# Fitting a minibinder to a phage tail assembly protein

The binder covered a largely helical surface of a phage tail assembly protein, where aromatic and aliphatic side chains lay among charged residues and bordering loops. All structures and binding outcomes described here were computed, not measured.

Target sequence: MKKELMIKSGVTTMKTIDGESFNLTLNFRYLYELRNKNKEQYDKYFAVLENGIQELFDSTTILYTAYSCACLMEEKEIIPYEEFLEKLQPDSGLISKTAMELIRPKKK

Starting binder, 74 residues: QEEEEEEELDEEFIEIFIDALDIIFEEGNDEEFEALIEKIKDEKLKEKLRKEYNDDDFFRKELYDLLEKVLEEQ

The two are predicted to dock like this:
């Protein structure tokens, strides 16, 4: 069985420094699964939502959470946060913009 | 006697609730949304979900707060 999860609504991508990409999603189904499997990461994410993005590492917390959820969706291994950071484009504007777009209010 | 309704309903409710949150956030289909939440017994929760679904501008945090509240009640 082939999983058709990468085209699902609410999934975006972010290019890595080595020419690959991370899938990113905050769909509640996978976020709930993350909450069950890594409550600590979920709690860090929730704290950023409560306080708003104040620093660059708030943005990378959001991105890593979204990356983790997408990995759960695809049944892939989640690489450690430090490795994730090493693969991100070193572009703070892109990091912040992508994180904001992932959590921004939904409009009709 | 057979009392087979308990824990399975709680799991089914959580799945329905989470699917409803995703439909709200992804701007799903009105018919899909209504069919889904009709399975929810809690009328106050249904009203809350309808309010969020019909809101032109809503915040992810409110939906996360609702999720946490619901999970605590389970």
């Amino acid at each position: 069985m082939k999983k058709e999860l990468m085209i699902k609504s609410g999934v975006t991508t972010m290019k890595t420094i080595d020419g690959e990409s991370f899938n990113l999603t905050l769909n509640f189904r996978y976020l709930y699964e993350l909450r069950n499997k890594n409550k600590e990461q979920y709690d860090k994410y929730f704290a950023v939502l409560e306080n708003g993005i104040q620093e660059l590492f708030d943005s990378t917390t959001i991105l890593y959470t979204a990356y983790s959820c997408a990995c759960l969706m695809e049944e892939k291994e989640i690489i450690p946060y430090e490795e994730f950071l090493e693969k991100l484009q070193p572009d703070s504007g892109l990091i912040s913009k992508t994180a904001m777009e992932l959590i921004r209010p939904k409009k009709k | 006697q057979e009392e087979e309704e308990e824990e399975e309903l709680d799991e089914e409710f959580i799945e329905i609730f989470i699917d409803a949150l995703d439909i709200i956030f992804e701007e799903g289909n009105d018919e899909e949304f209504e069919a889904l939440i009709e399975k929810i017994k809690d009328e106050k929760l249904k009203e809350k979900l309808r309010k969020e679904y019909n809101d032109d501008d809503f915040f992810r945090k409110e939906l996360y707060d609702l999720l946490e509240k619901v999970l605590e009640e389970q």

Binder helix 1 ran past target Phe28, Arg29 and Tyr32. Helix 4 also met Phe28, and reached across the target's Tyr42, Tyr45, Phe46 and Leu49, with Arg35 and Glu50 nearby. Each candidate was made from the best design so far, called the reference, and compared with it.

## The two contact helices

The predicted affinity of D22E+E68D came out behind that of the starting design. Binder Asp22 had hydrogen-bonded to the backbone of target Phe28 and Arg29, while Glu68 had reached target Arg35 and Tyr42. Both replacements kept the charge and changed the reach, so length probably mattered, but the candidate could not be placed reliably enough to say where.

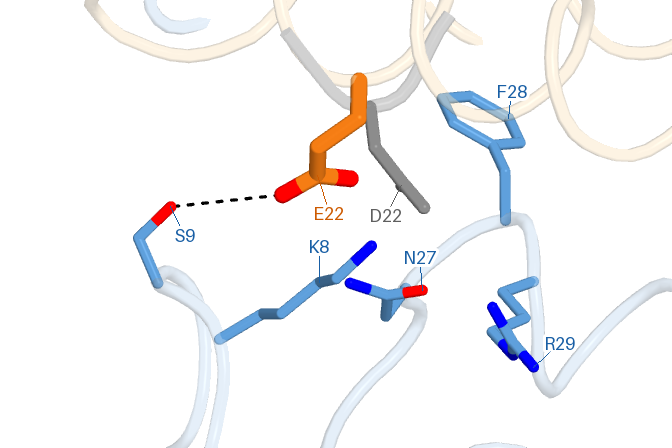
D22E, with the old side chain in gray, the new one in orange, and target residues including Asn27, Phe28 and Arg29 in blue. Each close-up shows one of several predicted models, with close polar atoms joined by dashes; a bond that most other predictions lack is treated as absent in the text.

With Y64M+E72K, the interface was modelled to bind better, and this became the reference. Met64 gave up the tyrosine's hydrogen bond to target Tyr45 and its contact with Leu31, but lay against Phe28, Tyr42, Tyr45 and Phe46. A flexible nonpolar chain may have fitted these rings more easily. Binder position 72 made no lasting contact either way, though its contribution was not separated, and binder Asp57 gained a salt bridge to target Lys107.

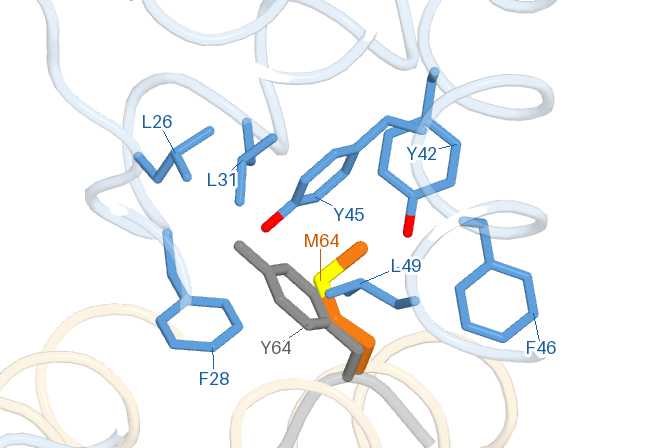
Y64M among target Phe28, Tyr42, Tyr45 and Phe46.

F25V+Y53W+L63I+D65M amounted to a large predicted setback. Binder Phe25 and Leu63 had both rested on target Phe28, Tyr53 had grazed target Lys108, and Asp65 had sat near target Glu50. Valine and isoleucine branch close to the backbone and may have suited these helical positions poorly, but there was no dependable complex to inspect.

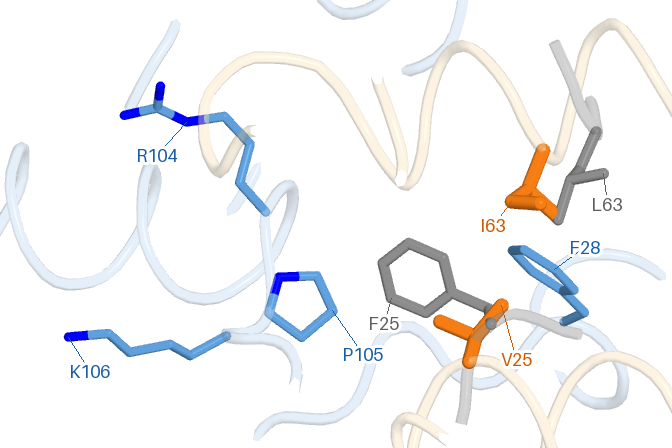
F25V and L63I with target Phe28, Pro105 and Lys106.

Against the reference, E26N+F59T+R60M+D65R was predicted to make a better binder, and all four replacements were kept. Arg65 turned a like-charge encounter with target Glu50 into a salt bridge. Met60 gave up arginine's hydrogen bonds to the target backbone but added Phe28 to its packing against Leu26, Leu49 and Ile103. Asn26 hydrogen-bonded to target Asn27, and binder Phe25 gained a backbone hydrogen bond to target Lys106. Together the gains apparently outweighed the lost contacts of binder position 59 with target Pro105 and of Asp57 with target Lys107.

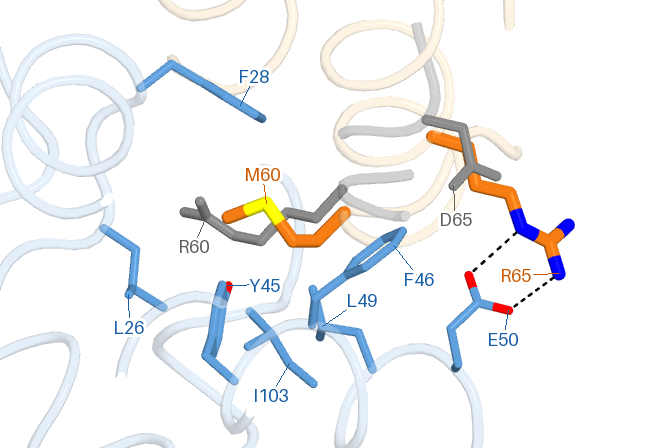
R60M and D65R with target Leu26, Phe28, Leu49, Glu50 and Ile103.

The computed affinity of F25Y+D55Y+M64R+L67M fell far behind the reference. Arg64 hydrogen-bonded to target Tyr42 but lost methionine's contacts with Phe28 and Tyr45, and a charge among those rings was a plausible cost. Tyr25 also rearranged its contacts, Met67 added target Tyr42, and Tyr55 stayed clear of the interface, so no single replacement could be blamed.

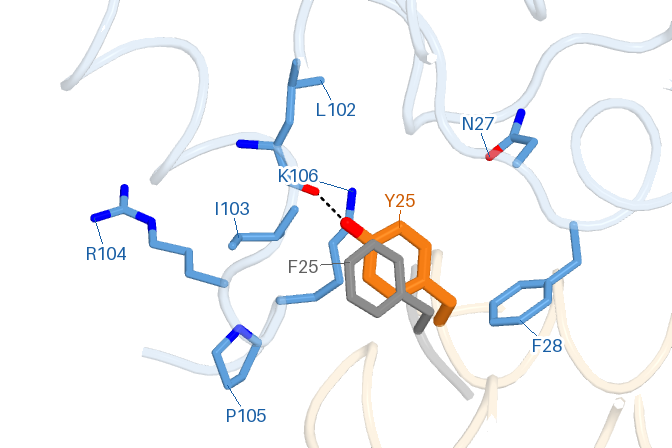
F25Y near target Phe28, Leu102, Ile103 and Pro105.

For F25Y+D56S, the interface was predicted to bind about as before, and the reference stayed. Tyr25 kept target Phe28 but traded contacts along Ile103 to Lys106 for Leu26, Asn27 and a hydrogen bond to the Leu102 backbone. Ser56 made a backbone hydrogen bond to target Lys107. This even exchange suggested that tyrosine had not been the previous candidate's main problem.

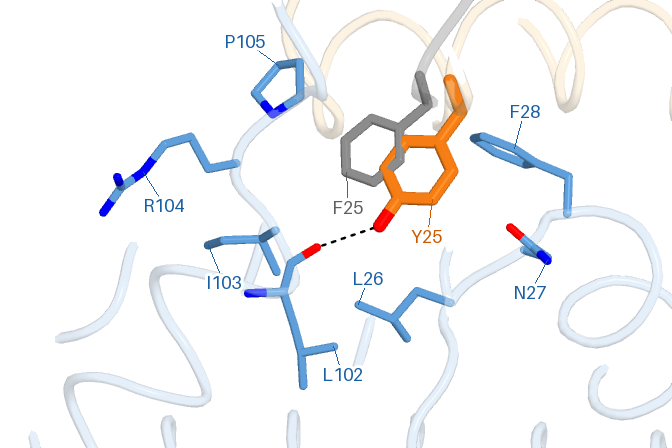
F25Y beside target Leu26, Asn27, Phe28 and Leu102.

## The target's arginines and neighbouring rings

E15Y+K41S+K51R+K69Q was, by prediction, a neutral change and was not kept. Binder Glu15 had only brushed target Arg29, whereas tyrosine lay against both Arg29 and Tyr32. The other three positions had no persistent partner on the target. The contacts did not explain why the added packing brought no gain.

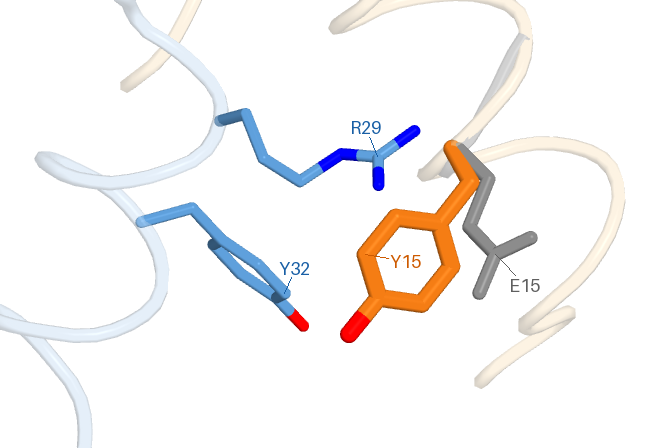
E15Y with target Arg29 and Tyr32.

E32Q+E68L was predicted to leave a far poorer binder than the reference. Leu68 still touched target Phe46 but could form neither glutamate's salt bridge to Arg35 nor its hydrogen bond to Tyr42, and binder Leu71 lost its own contact with Arg35. Since Gln32 only skimmed target Met6, the missing carboxylate at binder position 68 was the likelier cause.

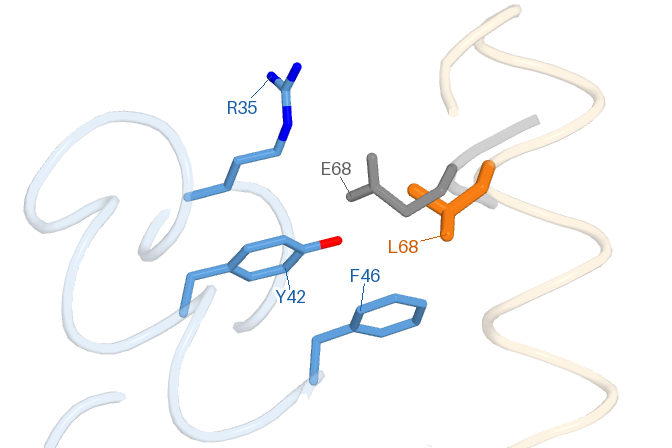
E68L with target Arg35, Tyr42 and Phe46.

In predicted affinity, E68I+L71F came out far behind. Isoleucine removed the same carboxylate, while phenylalanine put a rigid ring where binder Leu71 had fitted against target Tyr32 and Arg35. Either could have disturbed this part of helix 4, but the modelled complex was too uncertain to show the new contacts.

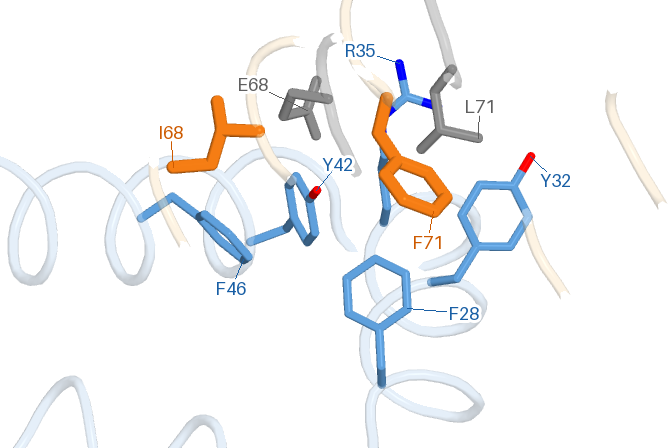
E68I and L71F with target Tyr32, Arg35, Tyr42 and Phe46.

The E32Y+M64K interface was computed to bind far worse. Binder position 32 stayed away from the target. Lys64 kept target Phe46 but lost Phe28, Tyr42, Tyr45 and Leu49, and binder Phe25 came off Phe28 as well. Lysine is as flexible as methionine, so, as with arginine, its charged tip was probably unwelcome on this nonpolar patch.

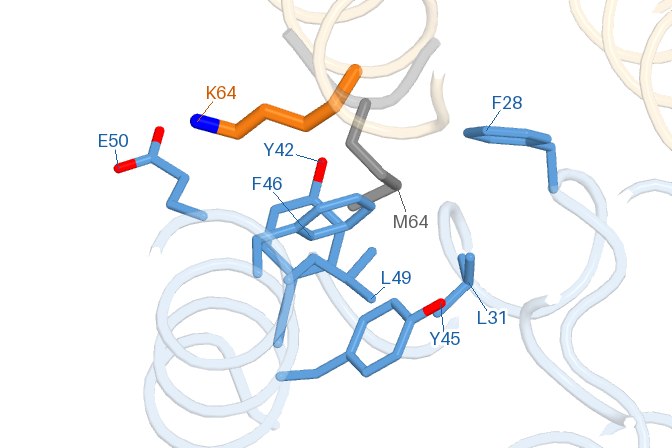
M64K with target Phe28, Tyr42, Tyr45, Phe46 and Leu49.

The prediction for E15K+D19T was a neutral change, leaving the reference in place. Binder Asp19 had formed a salt bridge with target Arg29, and neither Thr19 nor Lys15 held any lasting contact. That bridge seemed dispensable, as ion pairs often are when water can readily stand in for the partner.

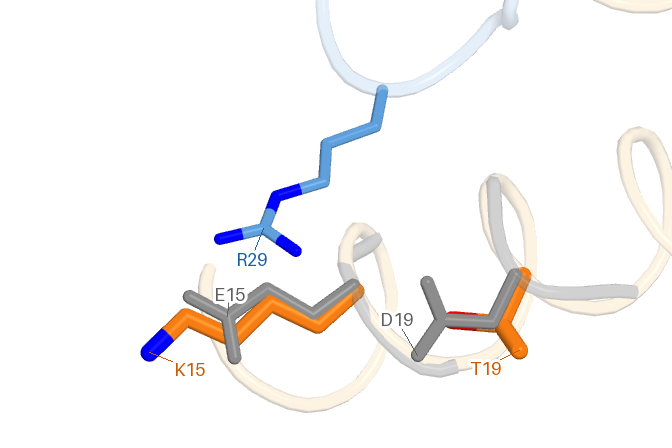
E15K and D19T near target Arg29.

## Around target Phe28 and the C-terminal loop

Compared with the reference, E15Y+F25L was predicted to give a better binder, and both replacements were carried forward. Tyr15 again covered target Arg29 and Tyr32. Leu25 kept target Phe28 and Pro105 while letting go of Ile103 and Arg104. Because E15Y had appeared in a neutral candidate, a better fit of leucine was a reasonable guess, although neither replacement was tried alone.

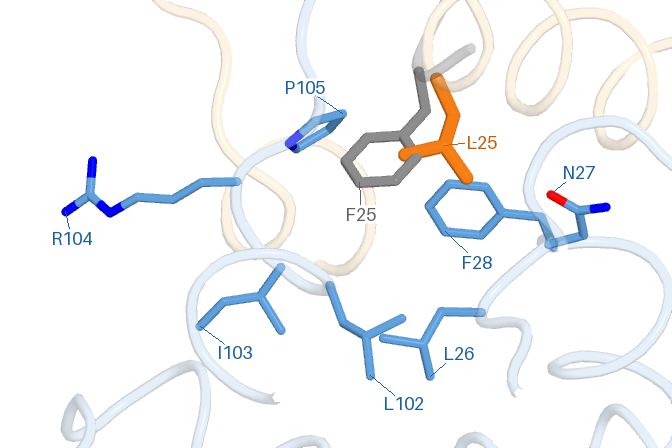
F25L with target Phe28, Ile103, Arg104 and Pro105.

The expected affinity of L21V+E27Q trailed the new reference by a wide margin. Gln27 engaged target Lys106 to Lys108, which glutamate had hardly reached, and Val21 still touched target Phe28. Binder Lys61 lost a hydrogen bond to the backbone of target Glu50. These contacts did not account for so large a drop. Valine's weaker helix preference, or the loss of a negative charge near the lysines, may have contributed.

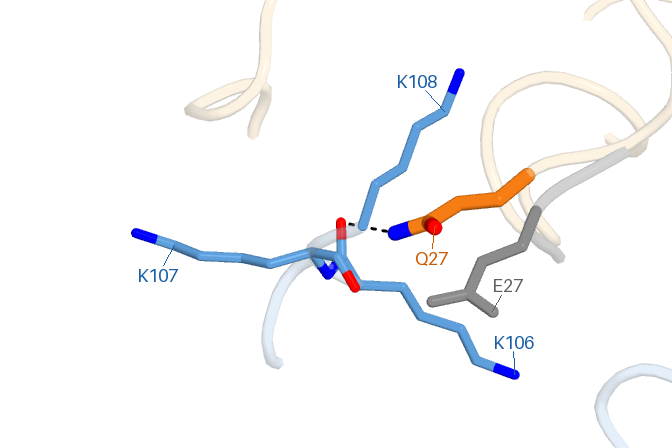
E27Q beside target Lys106, Lys107 and Lys108.

With E27G+L67F, the modelled interface bound better, and this candidate became the reference. Binder Leu67 had touched only target Phe28, whereas phenylalanine also reached Leu31, Tyr32 and Tyr42, presumably filling nonpolar space that leucine had left open. Gly27 gave up only glancing contacts with the target's lysines, though it may have helped by easing the binder's loop.

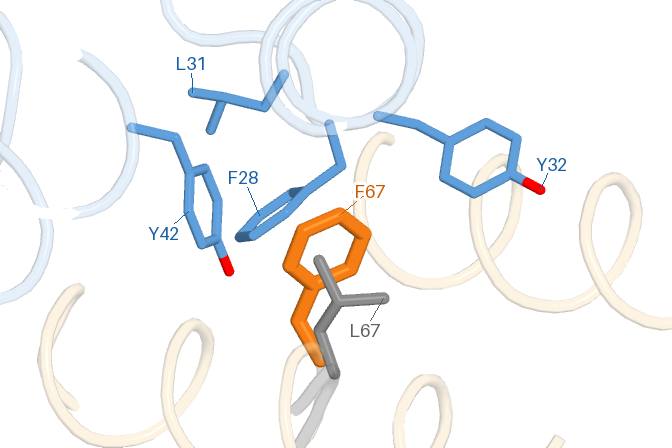
L67F among target Phe28, Leu31, Tyr32 and Tyr42.

I18F+M64S was a predicted setback. Ser64, short and polar, retained only target Phe46 from methionine's broad footprint. Phe18 met the same target residues as isoleucine, but binder Ile14 and Tyr15 lost target Tyr32, and Asp22 lost its hydrogen bond to the backbone of target Arg29. The pair may have crowded helix 1 while leaving a gap under helix 4.

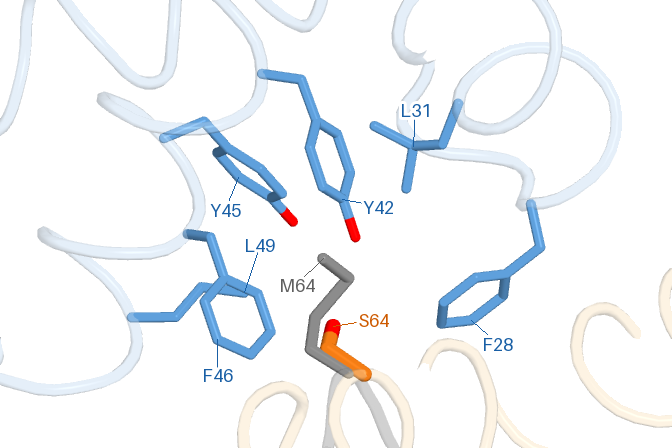
M64S with target Phe28, Tyr42, Tyr45, Phe46 and Leu49.

Y15E+L21F was predicted to make a much poorer binder. Glu15 and binder Asp19 both formed salt bridges to target Arg29, in place of tyrosine's packing on Arg29 and Tyr32. Phe21 stayed on target Phe28, but binder Met60 lost target Leu26, and Phe67 lost target Leu31 and Tyr42. Earlier references had carried Glu15, so the bulkier residue at binder position 21 was the stronger suspect.

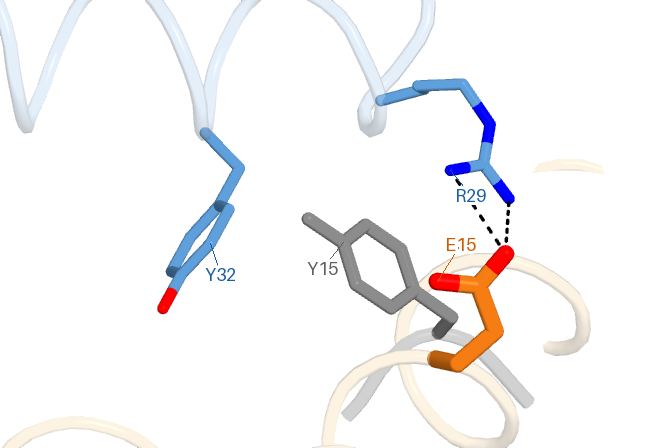
Y15E beside target Arg29 and Tyr32.

## The ends of the contact helices

Set against the reference, the computed affinity of Y15K+L25V+N26H+D56A came out behind. Lys15 left target Arg29 and Tyr32, and Val25 kept target Phe28 but lost Pro105 and a backbone hydrogen bond with Lys106. Binder Met60 also slipped off target Leu26. His26 preserved the hydrogen bond to target Asn27 and added Ser9, and Ala56 grazed target Lys107, but these apparently did not compensate.

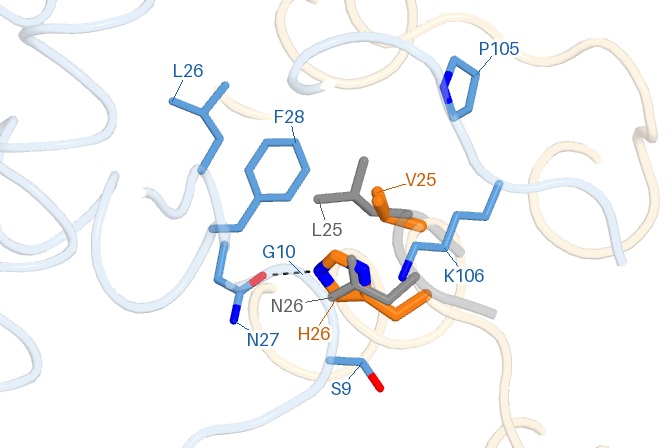
L25V and N26H with target Ser9, Asn27, Phe28, Pro105 and Lys106.

For Y53H+L71F, the interface was predicted to bind far worse. His53 kept tyrosine's backbone hydrogen bond to target Lys107. Phe71 held target Tyr32 but lost Arg35, and binder Phe67 lost target Leu31. With Glu68 intact this time, the result pointed to a poorly fitting ring at binder position 71, though an effect of histidine on the fold could not be excluded.

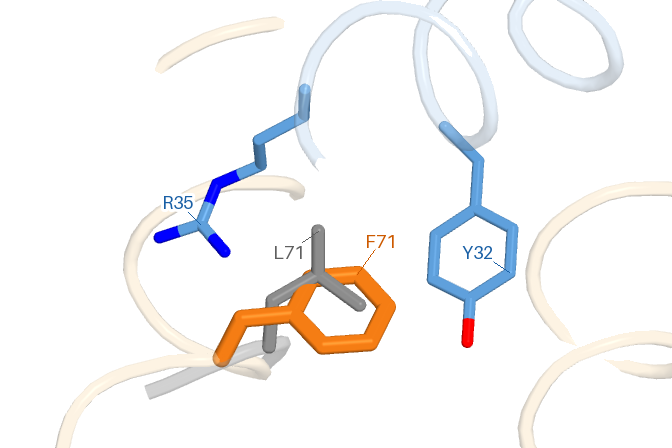
L71F with target Tyr32 and Arg35.

M60I+L71R was computed to be a setback. Ile60 retained target Ile103 but no longer reached Leu26, Phe28 or Leu49. Arg71 still lay on target Tyr32 and Arg35, but brought a positive charge next to the latter, and binder Glu68 lost its salt bridge there. Both thinner packing and repulsion were plausible costs.

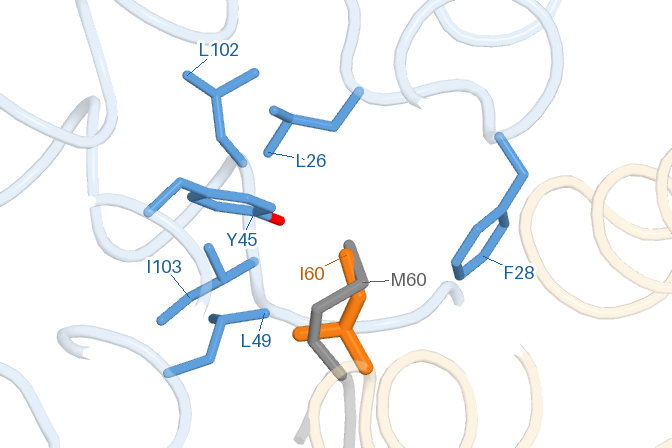
M60I with target Leu26, Phe28, Leu49 and Ile103.

## The whole interface

The best design was the one reached with E27G+L67F. In all it carried E15Y+F25L+E26N+E27G+F59T+R60M+Y64M+D65R+L67F+E72K, and it was predicted to bind far better than the start, with a confidently modelled interface.

Final sequence: QEEEEEEELDEEFIYIFIDALDIILNGGNDEEFEALIEKIKDEKLKEKLRKEYNDDDFTMKELMRLFEKVLKEQ

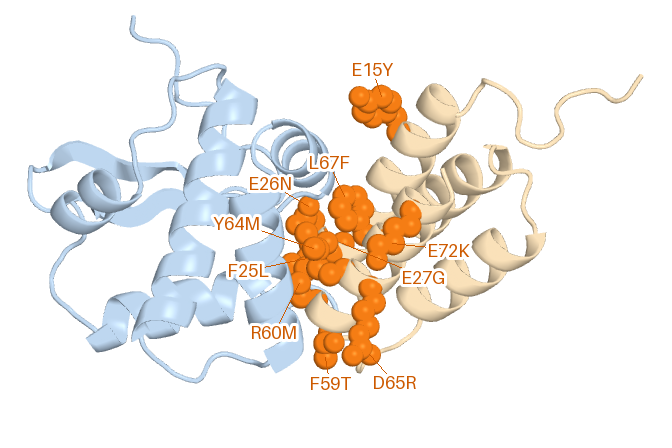
The final complex, with the target in pale blue, the binder in pale orange, and side chains that differ from the start as orange spheres.

The predictions favored a nonpolar enclosure for target Phe28, built from binder Ile18, Leu21 and Leu25 on helix 1 and Met60, Leu63, Met64 and Phe67 on helix 4. Flexible methionines suited positions 60 and 64, and a ring suited 67. Binder Ile14, Tyr15 and Leu71 extended the cover over target Tyr32. Around this core, the favored polar residues were binder Asp22 against the backbone of target Phe28 and Arg29, Asn26 against target Asn27, Arg65 opposite target Glu50, and Glu68 reaching target Arg35 and Tyr42.

Because replacements always came in groups, the preferences at single positions remained inferences. On the binder, the predictions argued against a positive or small polar residue at 64, a shorter or nonpolar one at 68, a ring or positive charge at 71, rings at 18 and 21, and valine or isoleucine at 21, 25, 60 and 63. Salt bridges to target Arg29 appeared to matter little compared with keeping the packing around Phe28 intact.